The binder covers a surface of the hydrogenase maturation factor HypA, from Gammaproteobacteria, where a helix near the N-terminus lies beside a sheet containing the C-terminal strand. The structures and outcomes here all come from computation, with nothing measured.

Target sequence: MHELSLCQQLLAIVQEQALLQGYRRIKTIYLAVGTLALLEKSAMNLSFDVCAKGTIAEGAELKYVDVPATATCQACQLVVTIHQRYQACPYCHQYLLHVQQGNELIIKAMEAY

Starting minibinder, 64 residues: QIEEISFEEAKKLMGNFLIYLSGSGVMIFFDEKNNIILIITRKDGKYYYRYDDLKDKKYLKLKQ

The two are predicted to dock like this:
């Protein structure tokens, strides 16, 4: 259900923008996916195929670009790359990281014709 | 409006996405607010771009 709602929002955006620019088909949509985002890509692909039927995006491929997550350590003020929300700072080893980015899903680009 | 750009300029603007522009059609780039910021097309081995308020530090906006 989470992926289905995302697909409906994604389609609304890409269809509106493609049609405004005069394009009739969407071939590919490139999504930037934060490494902390809880997104199942296979479920997203299936949901997208269902939602896109009958639209200018039918048959389009979703391609994913991973975006590294970063956090600021509140103890040493360094910006570090993280792989999970709750991890120790790699420099001072305290659990004082504040996530800066890496939990988003963003439309980066699309191919249209 | 459409401007002709070199392959090197297209590569700089598209970065890692240049390898996906394989045929006819266009690549449309978005900002974080889902506004179109760059449109690049390939025609006859050349790359053309159209800005919607992007080109390093200045933009051309499309008005409705």
């Amino acid at each position: 259900m989470h992926e289905l709602s995302l697909c409906q929002q994604l389609l609304a955006i890409v269809q509106e923008q493609a049609l405004l620019q005069g394009y009739r088909r969407i071939k590919t949509i490139y999504l930037a996916v934060g490494t902390l985002a809880l997104l199942e890509k296979s479920a997203m692909n299936l949901s997208f195929d269902v939602c896109a039927k009958g639209t200018i995006a039918e048959g389009a491929e979703l391609k994913y670009v991973d975006v590294p997550a970063t956090a600021t350590c509140q103890a040493c003020q360094l910006v570090v790359t993280i792989h999970q929300r709750y991890q120790a700072c790699p420099y001072c080893h305290q659990y004082l990281l504040h996530v800066q980015q890496g939990n988003e899903l963003i439309i980066k680009a699309m191919e249209a014709y | 409006q459409i401007e002709e750009i070199s392959f090197e300029e297209a590569k700089k603007l598209m970065g890692n996405f240049l390898i996906y522009l394989s045929g006819s059609g266009v690549m449309i780039f978005f900002d974080e607010k889902n506004n179109i910021i760059l449109i690049i097309t390939r025609k006859d081995g050349k790359y053309y771009y159209r800005y919607d308020d992007l080109k390093d530090k200045k933009y051309l906006k499309l008005k409705q």

The starting design, which cannot be placed on the target with confidence, is the first lead. Each variant is built from the current lead and compared with it. Residues belong to the binder unless marked as the target's.

## Variant 1

The predicted effect of Y20G, I28V and F30E on binding is detrimental. The edits remove a ring from the second helix, and trim one hydrophobic side chain and make another acidic in the first strand. Neither design docks convincingly, so contacts cannot explain the decline. The start remains the lead.

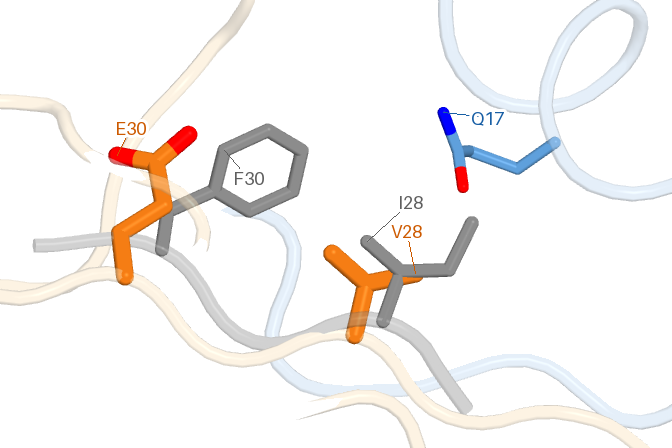
F30E and I28V near target Q17, with the old binder laid onto the new pose, old side chains gray, new ones orange and target residues blue. Each close-up shows one of several predicted models, with close polar atoms joined by dashes; the text counts only contacts that most of the models share.

## Variant 2

Once F7Y and V26A are made, the binder is predicted to grip more tightly than the current lead. A defined pose appears, with A26 in the first strand resting against target Y23 and making a backbone hydrogen bond to target A112. Y7, in the first helix, makes no lasting contact. That suggests V26A matters more, though it is not isolated. Both edits carry forward.

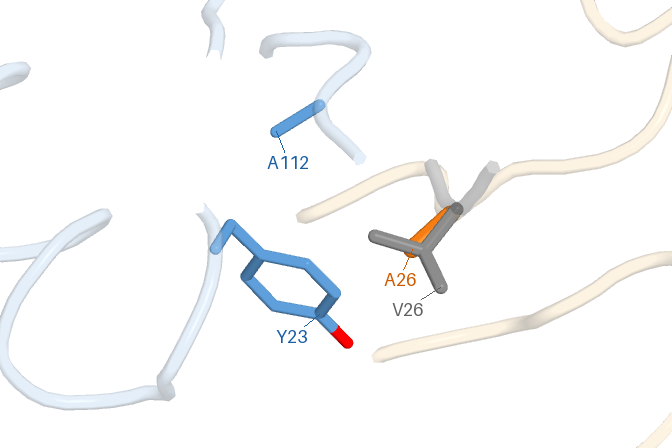
V26A with target Y23 and A112.

## Variant 3

In the F17M, A26L and Y59I variant, predicted recognition of the target is poorer. In the lead, F17 lies against target Y30 and A109, A26 meets target Y23, and loop residue Y59 has no consistent partner. The placement now becomes uncertain, and no single edit can be blamed. All are dropped.

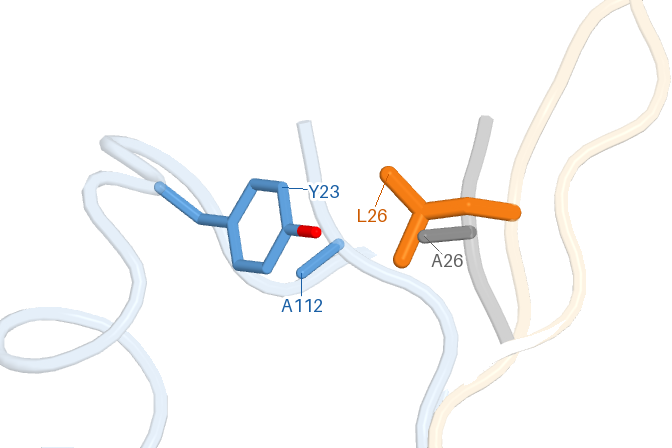
A26L with target Y23 and A112.

## Variant 4

The computed effect of Y20S, A26I and F29D on binding is neutral. S20 replaces ring packing with a hydrogen bond to target Y30. I26 keeps its backbone bond and adds contact with target A112, while D29 only grazes target A109, where F29 sat. The pose shifts, and gains around loop residues 59 to 61 may offset losses elsewhere. The lead stays.

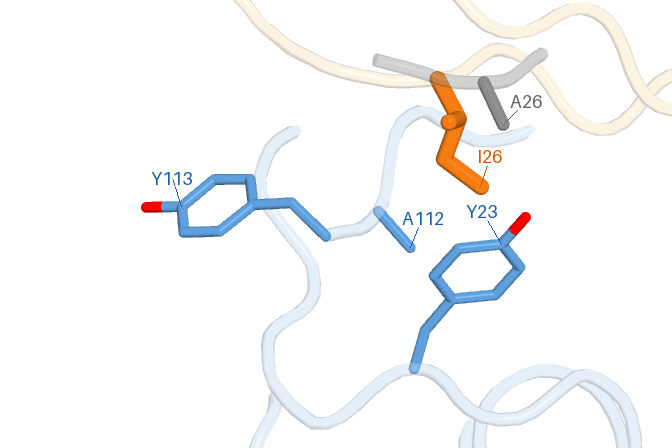
A26I with target Y23, A112 and Y113.

## Variant 5

With Y20W and I28E in place, the binder is expected to grip far more loosely than the current lead. Y20 lay against target Y30, and I28 against target Y23 and M110, with a backbone bond to the latter. The variant has no reliable placement. Burying a carboxylate in that largely nonpolar patch is a plausible cause, though the tryptophan may contribute. Neither edit is kept.

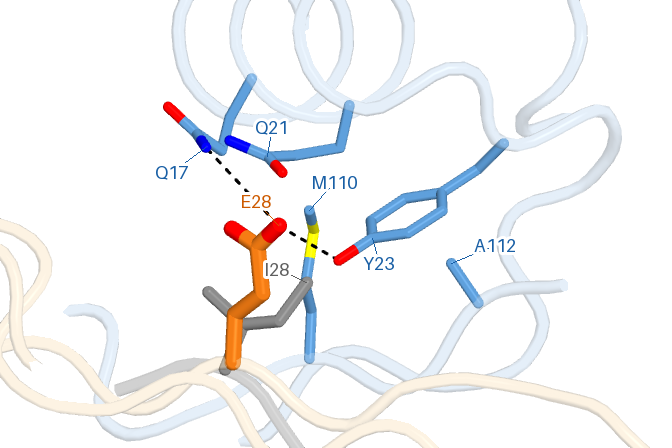
I28E among target Q17, Q21, Y23, M110 and A112.

## Variant 6

In the A26E, E32M and L60F variant, modelled recognition is about unchanged. E26 retains the backbone bond and adds a hydrogen bond to target Y23, so this position need not be small. M32, like E32, only brushes target I106, while F60 reaches target I13 and I107. The pose shifts, giving up contacts with target A109 and E111. The lead stays.

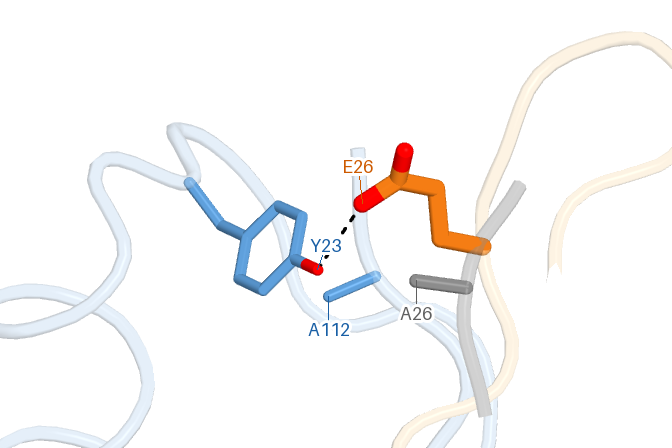
A26E with target Y23 and A112.

## Variant 7

M27Y and Y59I have a detrimental effect on predicted binding. Flexible M27 fitted against target Y30, A109 and E111, where a rigid ring may be awkward, and the docking now becomes uncertain. However, Y59I also accompanied the lost pose in variant 3, so either edit could be responsible. Both are dropped.

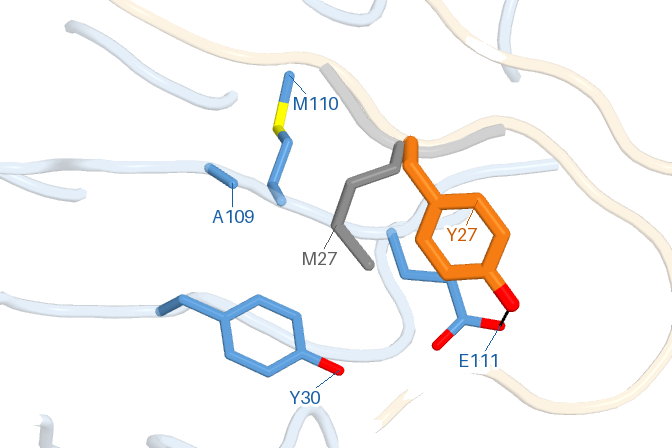
M27Y with target Y30, A109, M110 and E111.

## Variant 8

Once F17Y and Y20E are made, the modelled grip is tighter than the current lead's. Y17 stays against target Y30 but loses target A109. E20 gives up the packing against target Y30 and only skims target E111. These thinner contacts do not explain the gain. Both edits carry forward.

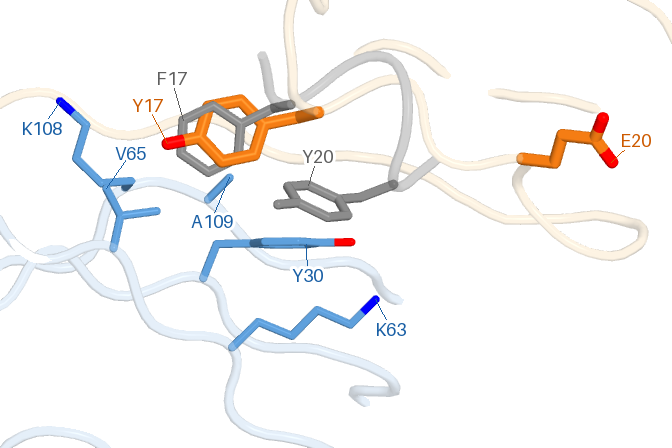
F17Y and Y20E with target Y30, K63, V65, K108 and A109.

## Variant 9

In the Y17L, I28L and D52V variant, predicted recognition is better. Both leucines preserve their predecessors' contacts. V52, in the third strand, now leans on target Q21, whereas D52 had no regular partner. I37 and Y59 also meet the target helix as N34 and I36 leave it. Better nonpolar coverage of that helix may be the benefit. All three edits are kept.

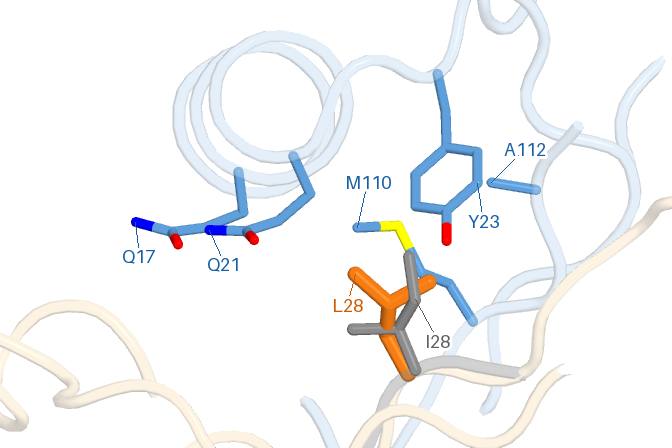
I28L among target Q17, Q21, Y23, M110 and A112.

## Variant 10

The effect of I19F, F30W and I37N on binding is predicted to be detrimental. F30 nestled against target Q17 and target residues I107 to M110, but W30 retains only the backbone bond to target K108, perhaps because the larger ring fits poorly. F19 loses target Y30, and polar N37 scarcely reaches target Q17. Every edit costs packing, and none is kept.

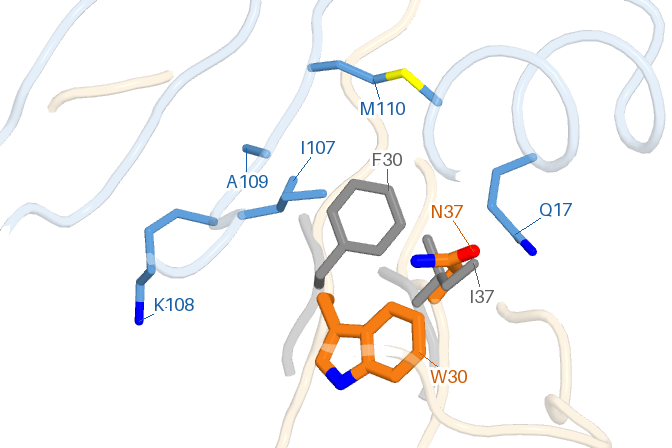
F30W and I37N with target Q17 and I107 to M110.

## Variant 11

After L28E, F30L and E32Q, the binder is predicted to grip far more loosely than the current lead. L28 and F30 both touched target M110 and paired with the target strand, while E32 was marginal. No dependable pose remains. The echo of variant 5 suggests that charge at position 28 is costly, although F30 is lost too. The lead stays.

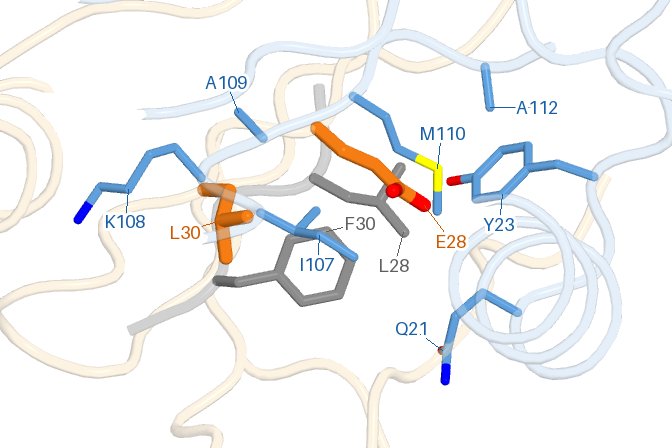
L28E and F30L, laid onto the earlier design's pose, with target Q21, Y23, I107 to M110 and A112.

## Variant 12

In the L28I, Y59E and L60I variant, computed recognition is intact, about level with the current lead. I28 makes the same contacts as leucine, so either branched hydrocarbon seems to suit. E59 largely lets go of target I13, while I60 adds contact with target I106, possibly in compensation. The edits are not kept.

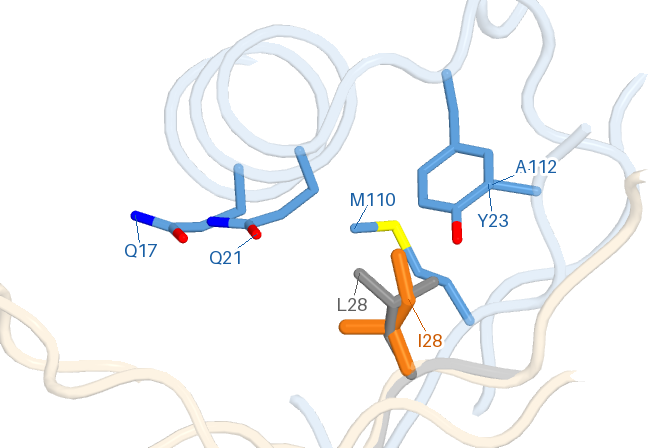
L28I among target Q17, Q21, Y23, M110 and A112.

## Variant 13

The predicted effect of T41E, L60I and K61R on binding is favorable. I60 keeps the backbone bond to target I107, and both I60 and R61 settle against target I106, although the K61 salt bridge to target E104 is lost. E41, like T41, hardly meets target Y23. Covering target I106 may help, but L60I brought no net gain in variant 12. All three edits carry forward.

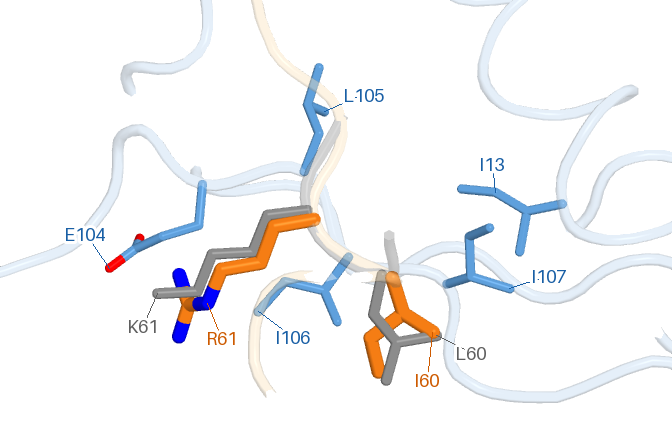
L60I and K61R with target I13 and E104 to I107.

## Variant 14

Once F29Y and I60N are made, the binder is expected to grip more tightly than the current lead. The ring at position 29 moves from target A109 to target K108. N60 leaves target I106 for target I107, keeping the existing backbone bond and adding a side-chain hydrogen bond to that residue's backbone. A short amide plausibly suits this exposed strand edge. Elsewhere, E20 gains contact with target Y30, and R50 bonds to the backbone of target Q21. Both edits are kept.

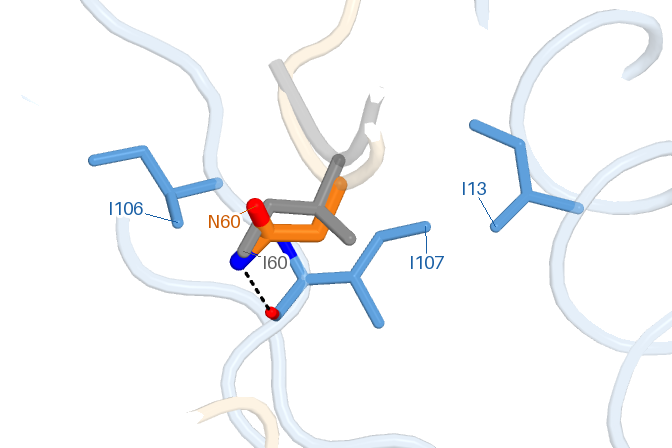
I60N with target I13, I106 and I107.

## Variant 15

In the G25K and N60I variant, modelled recognition is poorer. K25 engages target Y23, A112 and Y113, where glycine made little contact. I60 returns to target I106 but cannot make asparagine's extra hydrogen bond. L17 and E20 also lose target Y30, and the E20 salt bridge to target K63 breaks. The losses apparently outweigh the gains, and the lead stays.

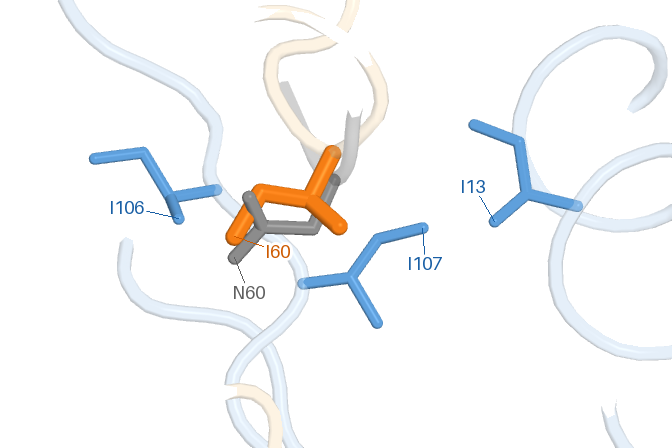
N60I with target I13, I106 and I107.

## Variant 16

N60Q and Q64N have a detrimental effect on computed binding. The longer Q60 keeps only the backbone pairing with target I107. The shorter N64 loses the hydrogen bond to the backbone of target A37 and the packing against target L105. Both edits preserve the amide, so reach probably matters at one or both sites. Neither is kept.

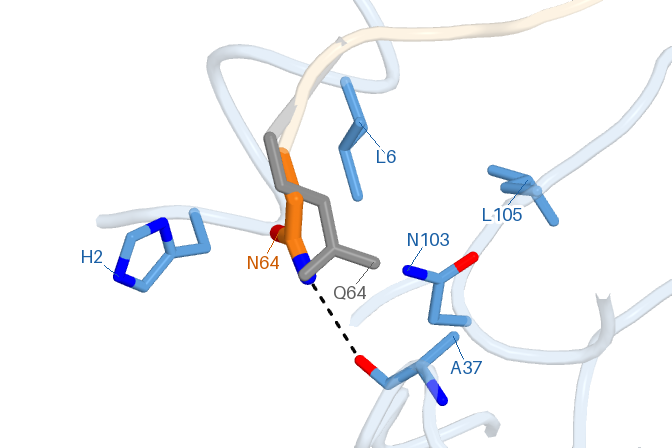
Q64N with target H2, L6, A37, N103 and L105.

## Variant 17

With G25K, Y29F and K63G made, the predicted grip is looser than the current lead's. K25 gains contact with target Y113, but F29, lacking the hydroxyl, only grazes target K108. G63 preserves the backbone bond to target Q9. L21 loses target E111, and S22 loses bonds to target K27 and E111. As in variant 15, G25K accompanies losses in the preceding segment, without being isolated as their cause. The lead stays.

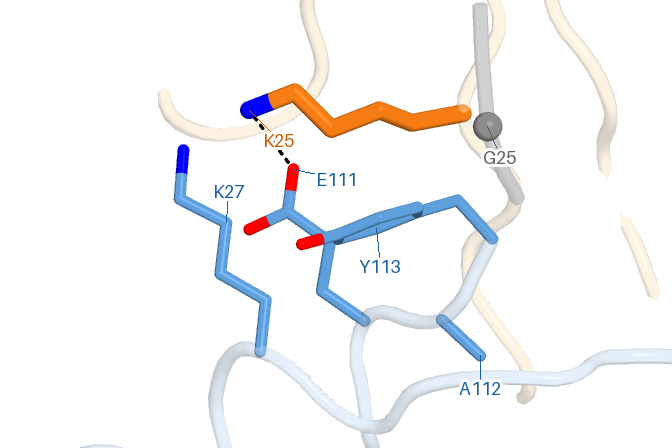
G25K with target K27, E111, A112 and Y113.

## Variant 18

In the Q1N and K63G variant, predicted recognition is essentially unchanged. Position 1 has no lasting target contact in either form. Position 63 bonds to target Q9 through its backbone, which glycine can also do, although Q64 slips off target L105. This makes K63G an unlikely cause of the decline in variant 17. The lead stays.

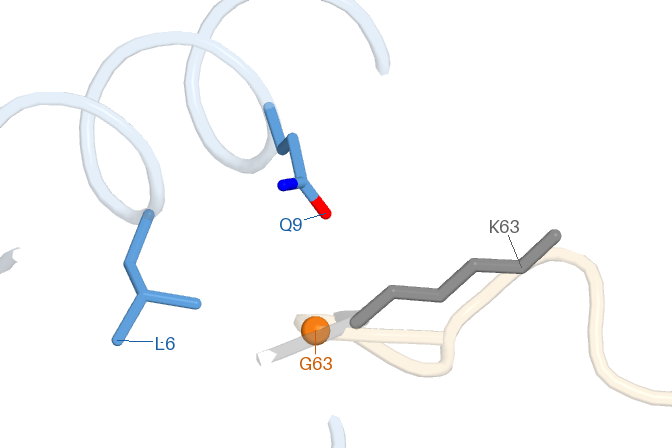
K63G with target L6 and Q9.

## The resulting design

The overall best is variant 14, with a confidently modelled interface and far better predicted binding than the start. It carries F7Y, F17L, Y20E, V26A, I28L, F29Y, T41E, D52V, L60N and K61R.

Final sequence: QIEEISYEEAKKLMGNLLIELSGSGAMLYFDEKNNIILIIERKDGKYYYRYVDLKDKKYNRLKQ

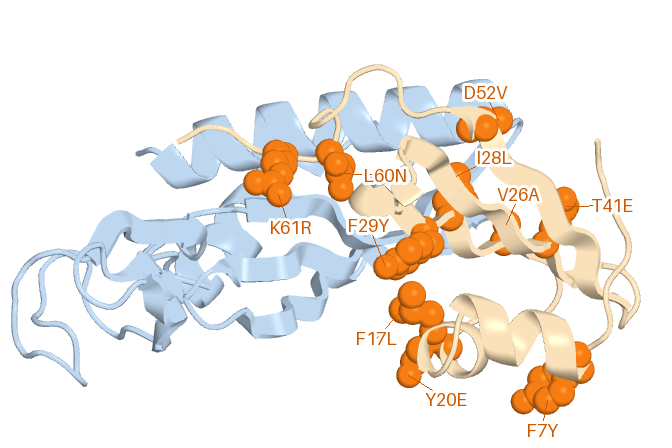
The whole final complex, with the target pale blue, the binder pale orange and side chains that differ from the start as orange spheres.

## What this target wants

The predictions favor backbone pairing along the target's C-terminal strand. A26, L28 and F30 pair with target A112, M110 and K108, and N60 and L62 continue along target I107 and L105. Side-chain preferences are inferences, since the edits came in groups. They point to leucine or isoleucine at 28, phenylalanine at 30, methionine at 27 and tyrosine at 29. Asparagine at 60 and glutamine at 64 supply amides that reach the target backbone. Position 26 accepts alanine, isoleucine or glutamate, and position 63 appears not to need a side chain.

On either side of the pairing, the models favor covering the target helix with I37, I39, V52, Y59 and L62, and target Y30 with L17, E20 and M27. Salt bridges join E20 to target K63 and K55 to target E16.

The predictions argue most strongly against glutamate at 28. More tentatively, they disfavor bulkier side chains at 27 and 30, lysine at 25, isoleucine at 59 and altered amide lengths at 60 and 64.